# Substitutions in a minibinder against a bacterial tRNA-uridine aminocarboxypropyltransferase

Our target is a bacterial tRNA-uridine aminocarboxypropyltransferase.

Target sequence: MIYPKTIVLRHKKENLKKCSLRGLENRSDFQFLTYPKDIVPKLSQYIVLSFEGKPLSCEDEDKGLFIIDGTWKYAEVMARMTPAIKDMETRSLPAHFKTAYPRRQEDCPFEERGLASIEAIYIAYHILKRPLDSLLDSYFWKENFLKINDLP

Starting binder sequence: NDPDNPDFTPAQRAQLRRLFRQYQAVAARAQREGVTPELKEAARRIMERLSQLYLYYKRLAAQQ

Structure prediction before any mutation:
Amino acid sequence: MIYPKTIVLRHKKENLKKCSLRGLENRSDFQFLTYPKDIVPKLSQYIVLSFEGKPLSCEDEDKGLFIIDGTWKYAEVMARMTPAIKDMETRSLPAHFKTAYPRRQEDCPFEERGLASIEAIYIAYHILKRPLDSLLDSYFWKENFLKINDLP
Amino acid sequence: NDPDNPDFTPAQRAQLRRLFRQYQAVAARAQREGVTPELKEAARRIMERLSQLYLYYKRLAAQQ
């Protein structure tokens, strides 16, 4: 199966989430961009994971994933003020998936009802039947996350 | 294709739209001609101002 690289646009100040995503830069199917210094090019065949939009499904199997990795206050501005993202179709994740990340009870309109970026990526890869190996290697809460969501 | 927030005034939205389109122009040029340090810095400056202004307008709207 051929699909575009997963692009993660991350804010410089996301130290904790950077640690959870550590090592993904080494995967051939990932590309990291830093907001605001990196230019986001116009992209085709990409969807952005969001709070809104129709649920992600197997219909999206050949789409590239665009992930906004920022705090709740920065994630909204990154999504709304980056032209390439505004042009993308959005997809949400099924409502039943739950975060294992502690203290993610604050309002996070752009992070799928409180899911950490790594959790959202894993769920998306699971739905799209993409390789799951090593995705969670740096995620401290991985065991609880997989357990509470009945994920492999 | 308007970067609107319904809580913003028309003047605020117009200013955000102007900066948004300036960023689009720089990003499109970089995609056509390649990213240079000058284009990257110009894009960074515009996006930083967009972000600061958006957050400021959001804060003003929340005070009402």

All the structures and binding effects we discuss are computed predictions, not laboratory measurements.

## 1. Y23I

We begin in the binder's first helix with Y23I, which ranks far lower than the starting design. The tyrosine rests against target P83 and hydrogen-bonds to the backbone of target V40. With isoleucine, the binder cannot be placed reliably, plausibly because this side chain has neither the reach nor the hydroxyl for that bond.

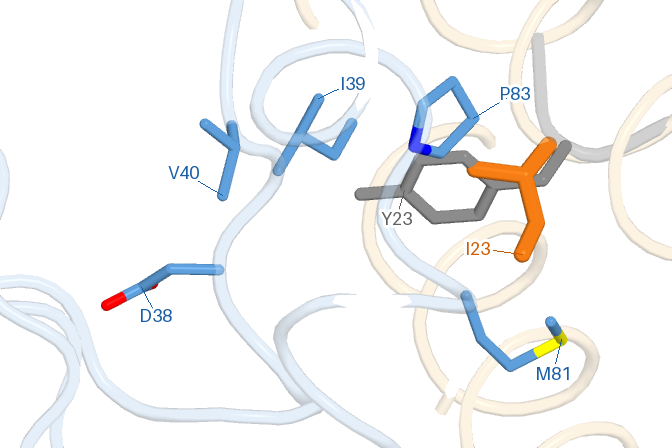
Y23I laid onto the earlier pose, with the old side chain gray, the new one orange, and target residues including V40 and P83 blue. Only one of the repeated predictions is pictured each time, with dashes for its possible hydrogen bonds; the discussion ignores those that don't recur across predictions.

## 2. N5H

Next comes N5H, in the binder's opening loop, and the modelled interaction gets much weaker. The asparagine only grazes target E76, yet the mutant has no dependable docking arrangement. So slight a contact doesn't explain the loss.

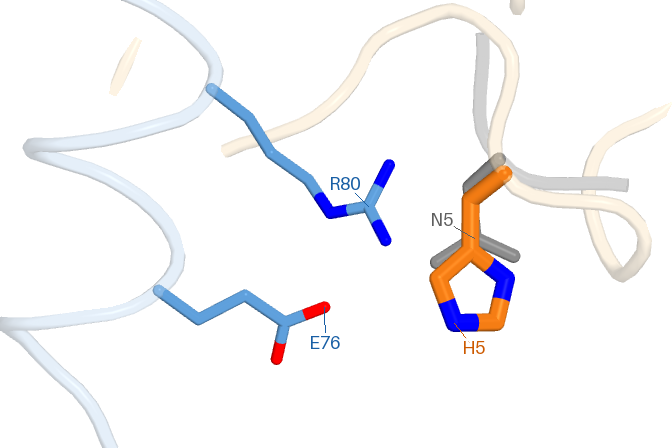
N5H laid onto the earlier pose, beside target E76 and R80.

## 3. L55M

In the second helix, L55M gives a mutant predicted to bind far more weakly. Leucine lies against target K73 and Y74, whereas methionine leaves the binder's position uncertain. Both are hydrophobic, so perhaps this patch prefers leucine's compact, branched shape to a flexible chain.

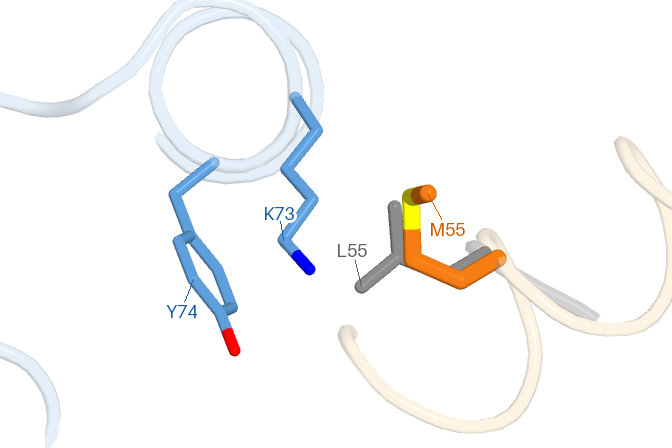
L55M overlaid on the earlier pose, with target K73 and Y74.

## 4. Q24W

Back in the first helix, Q24W ranks far below the starting design. Glutamine touches target P83, and with tryptophan no convincing complex emerges. The large ring may be hard to accommodate where a slender polar chain fits.

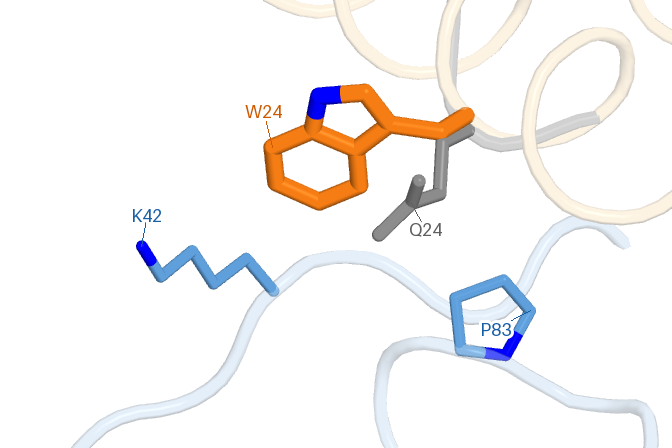
Q24W laid onto the earlier pose, near target K42 and P83.

## 5. M47V

With M47V, in the second helix, the modelled interaction weakens sharply. Methionine spans target Y35, P36, M81 and T82, linking two stretches of the target chain. The mutant has no trustworthy placement, and valine may simply be too short to bridge them. The starting sequence remains the best design so far.

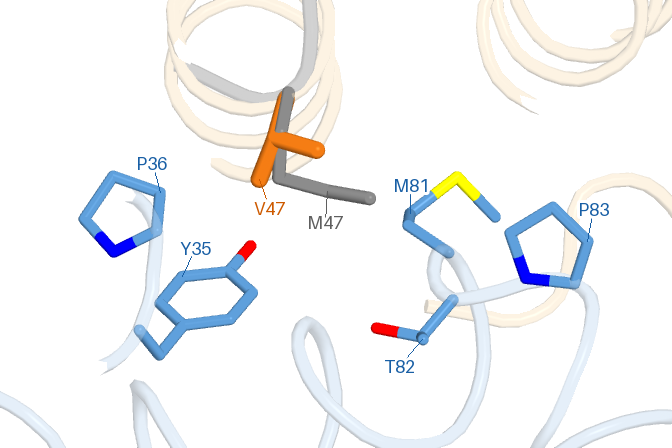
M47V overlaid on the earlier pose, among target Y35, P36, M81 and T82.

## 6. M47Q

At the same position, M47Q ranks higher. Glutamine keeps the contacts with target Y35 and P36, and trades packing against M81 and T82 for a hydrogen bond to the M81 backbone. Binder R44, meanwhile, loses touch with target K37. Glutamine seems to offer much of methionine's reach with a useful polar tip, and we carry it forward.

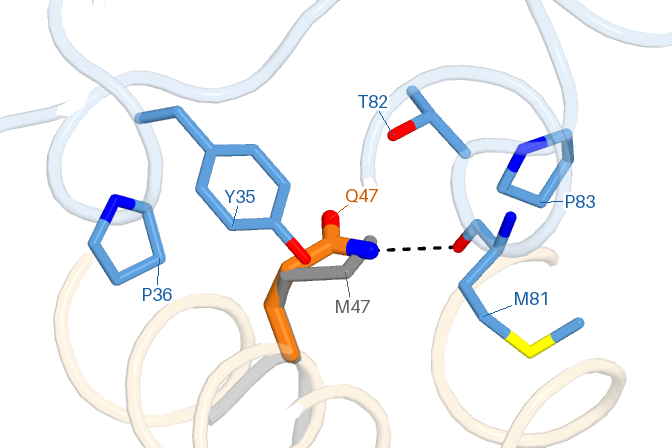
M47Q with target Y35, P36, M81 and T82.

## 7. S51D

One helical turn along, we add S51D, and the mutant is predicted to bind much more weakly than the M47Q design. Serine hydrogen-bonds to target Y35; with aspartate, the docking becomes unreliable. A likely difficulty is the cost of partly burying a charge in place of a small neutral hydroxyl.

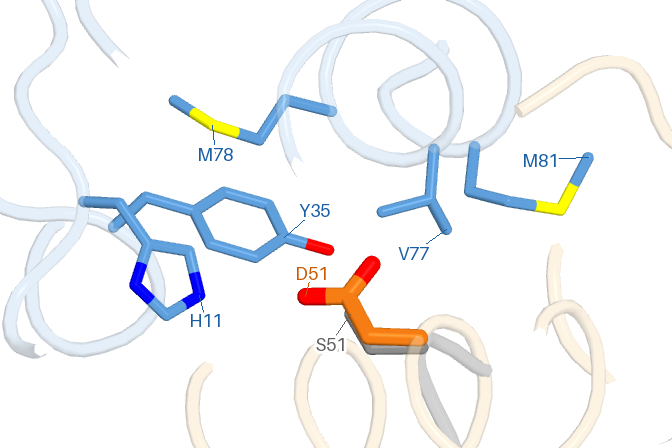
S51D laid onto the earlier pose, near target Y35, V77 and M81.

## 8. F20E

F20E, in the first helix, ranks far lower. Phenylalanine lies across target M81, P83 and K86. Glutamate still touches P83 and forms a salt bridge with K86, but gives up M81. Binder P3 also loses target M81, and binder D4 and Y54 lose their hydrogen bonds to target R80. Apparently a charge pair cannot replace the ring's broad nonpolar surface.

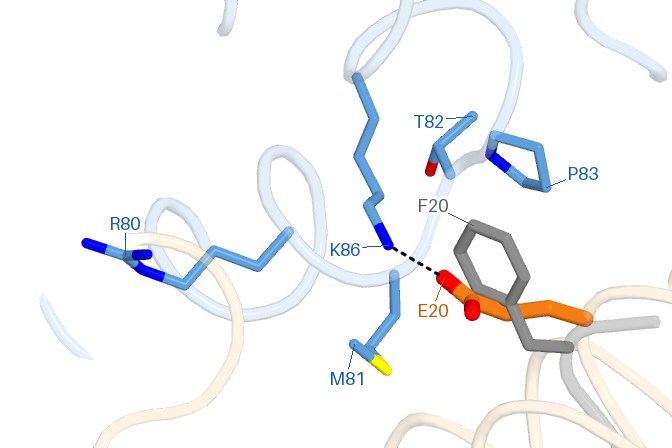
F20E with target R80, M81, P83 and K86.

## 9. Q24E

Now take Q24E, where the modelled interaction gets stronger. Both side chains touch target P83. Elsewhere, binder D4 loses its backbone hydrogen bond to target R80, and binder Q47 loses its contact with target P36 and its bond to M81, so the contacts don't explain the gain.

Unlike tryptophan, glutamate preserves glutamine's shape, and its charge may suit nearby target K42, although no salt bridge appears. The best design so far now carries M47Q and Q24E.

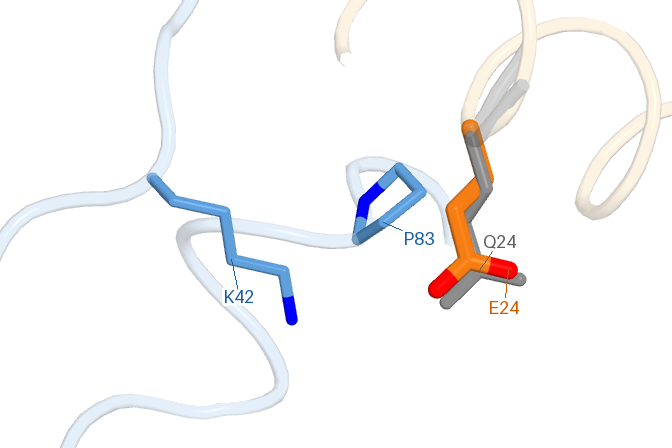
Q24E beside target K42 and P83.

## 10. S51D

On this new background, S51D again ranks far lower. The serine's hydrogen bond to target Y35 gives way to a complex too uncertain to interpret. Changing binder position 24 evidently does not make aspartate acceptable here.

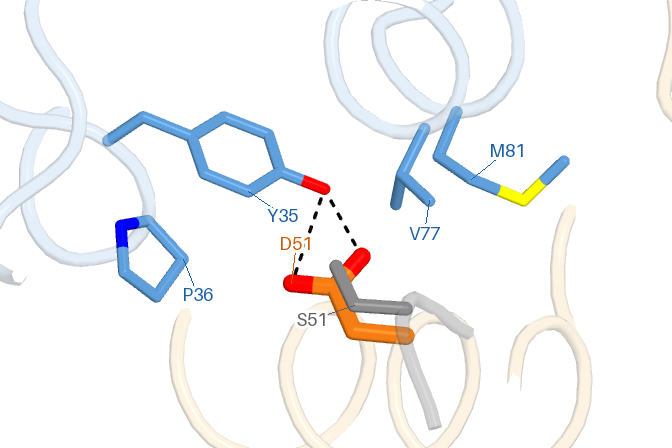
S51D with target Y35, P36, V77 and M81.

## 11. L50A

L50A shortens a side chain in the second helix, and the mutant is predicted to bind more tightly. Alanine touches target M81, as leucine does. Around it, binder R44 regains target K37, binder Q47 recovers its hydrogen bond to the target M81 backbone, and binder Y54 settles against target R80. The smaller residue may let its neighbours sit closer to the target. We keep L50A.

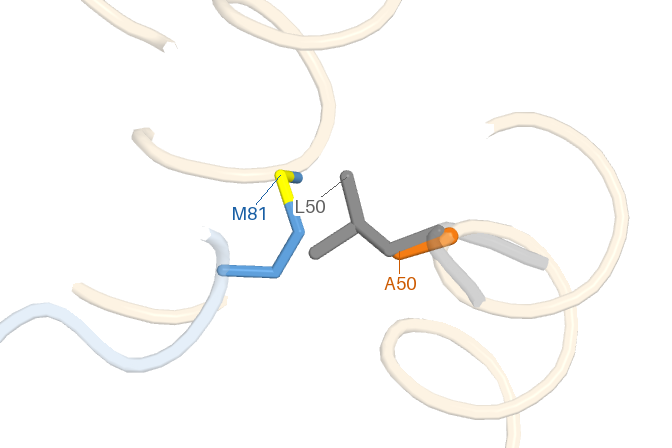
L50A beside target M81.

## 12. S51D

With alanine next door, we return to S51D, and the modelled interaction gets much weaker. This time we can inspect the complex. Aspartate retains the hydrogen bond to target Y35 and presses against Y35 and V77. Binder E48 gains a contact with target P36, and binder Y54 a hydrogen bond to target R80.

Notice that added contacts need not mean a better design. The penalty probably comes from drawing a carboxylate out of water into a largely nonpolar spot, which would fit every S51D mutant we have seen.

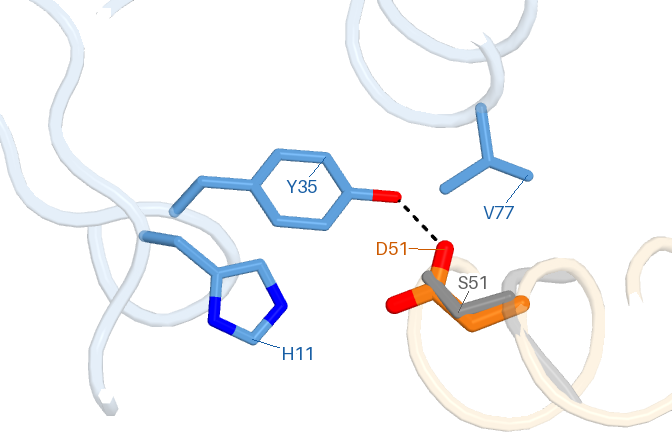
S51D with target H11, Y35 and V77.

## 13. Q47V

The Q47V mutant ranks far below the best design so far. Glutamine here leans on target Y35 and hydrogen-bonds to target T82 and the M81 backbone. Valine's side chain can make no such bonds, and the binder again lacks a credible placement. Since nonpolar methionine is tolerated, valine's short, branched shape is the likelier problem.

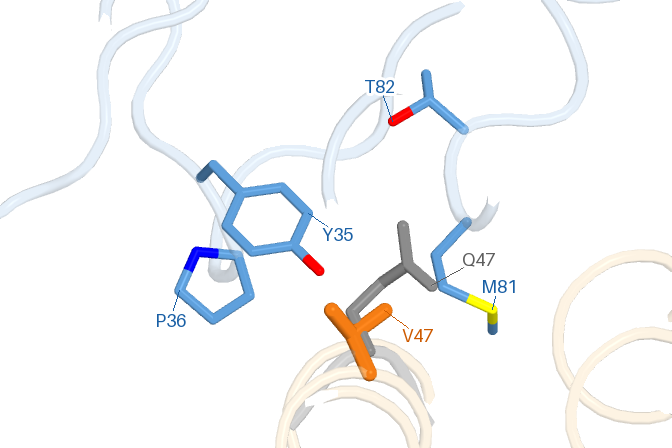
Q47V among target Y35, P36, M81 and T82.

## 14. E48D

E48D, also in the second helix, leaves the ranking about the same. Either acid forms a salt bridge with target K12, suggesting that this pairing tolerates a small change in length. We stay with glutamate.

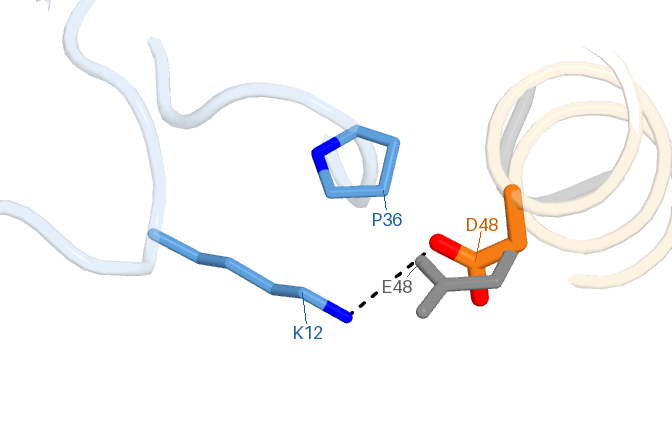
E48D with target K12 and P36.

## 15. D2G

In the opening loop, D2G strengthens the modelled interaction. Aspartate's salt bridge with target K86 disappears, and glycine makes a backbone hydrogen bond to target R80. That arginine also gains a contact with binder N5 and a hydrogen bond from binder Y54. In exchange, binder Q47 loses its bond to target T82, and Y54 its contact with target M81. Glycine's flexibility may help the loop gather around R80, and we carry it forward.

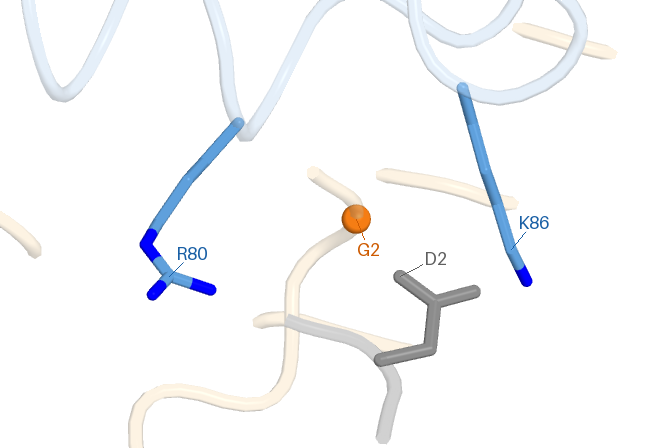
D2G with the old binder laid onto the new pose, near target R80 and K86.

## 16. L39I

With L39I, in the second helix, predicted binding is essentially unchanged. Leucine and isoleucine both merely brush target I39, which may be why their shapes matter little. Binder Q47 regains its hydrogen bond to target T82, while binder Q31 loses its bond to the target K42 backbone. Leucine stays.

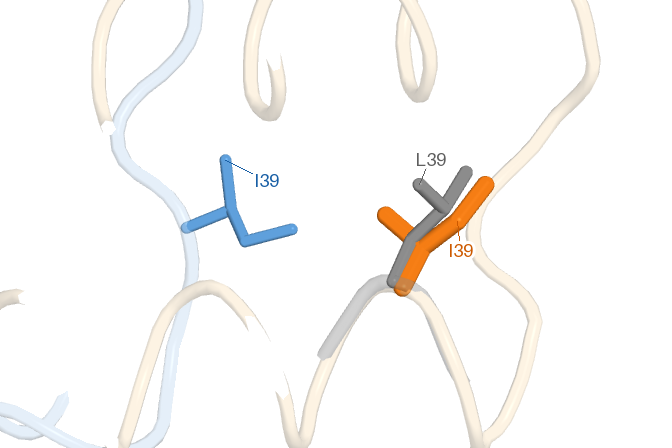
Binder substitution L39I beside target I39.

## What the predictions favor

The best design overall combines D2G, Q24E, M47Q and L50A. It ranks far higher than the start, and its interface is predicted with confidence.

Final sequence: NGPDNPDFTPAQRAQLRRLFRQYEAVAARAQREGVTPELKEAARRIQERASQLYLYYKRLAAQQ

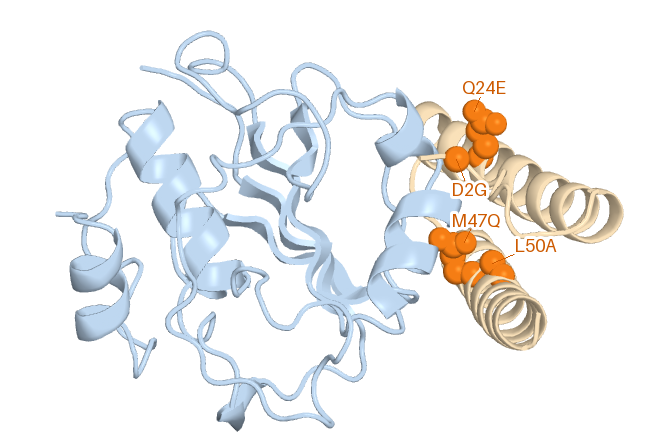
The whole final complex, with the target pale blue, the binder pale orange, and side chains that differ from the start as orange spheres.

So what does this target want? In the binder's first helix, the predictions favor aromatic residues: F20 to cover target M81, P83 and K86, and Y23 to reach the target V40 backbone. Beside them, position 24 does best with glutamate.

In the second helix, they favor a long, polar glutamine at 47, a small alanine at 50, a neutral serine at 51 facing target Y35, and leucine at 55. Either acid serves at 48. Binder Y54 and K58 engage target E76, and binder K40 pairs with target D38, though no mutant tests these positions. In the binder's loop, the preference is for glycine at 2 and asparagine at 5, both against target R80.

The predictions disfavor histidine at 5, glutamate at 20, isoleucine at 23, bulky tryptophan at 24, short valine at 47 and methionine at 55. Most consistently, they disfavor aspartate at 51, even when its hydrogen bond is intact.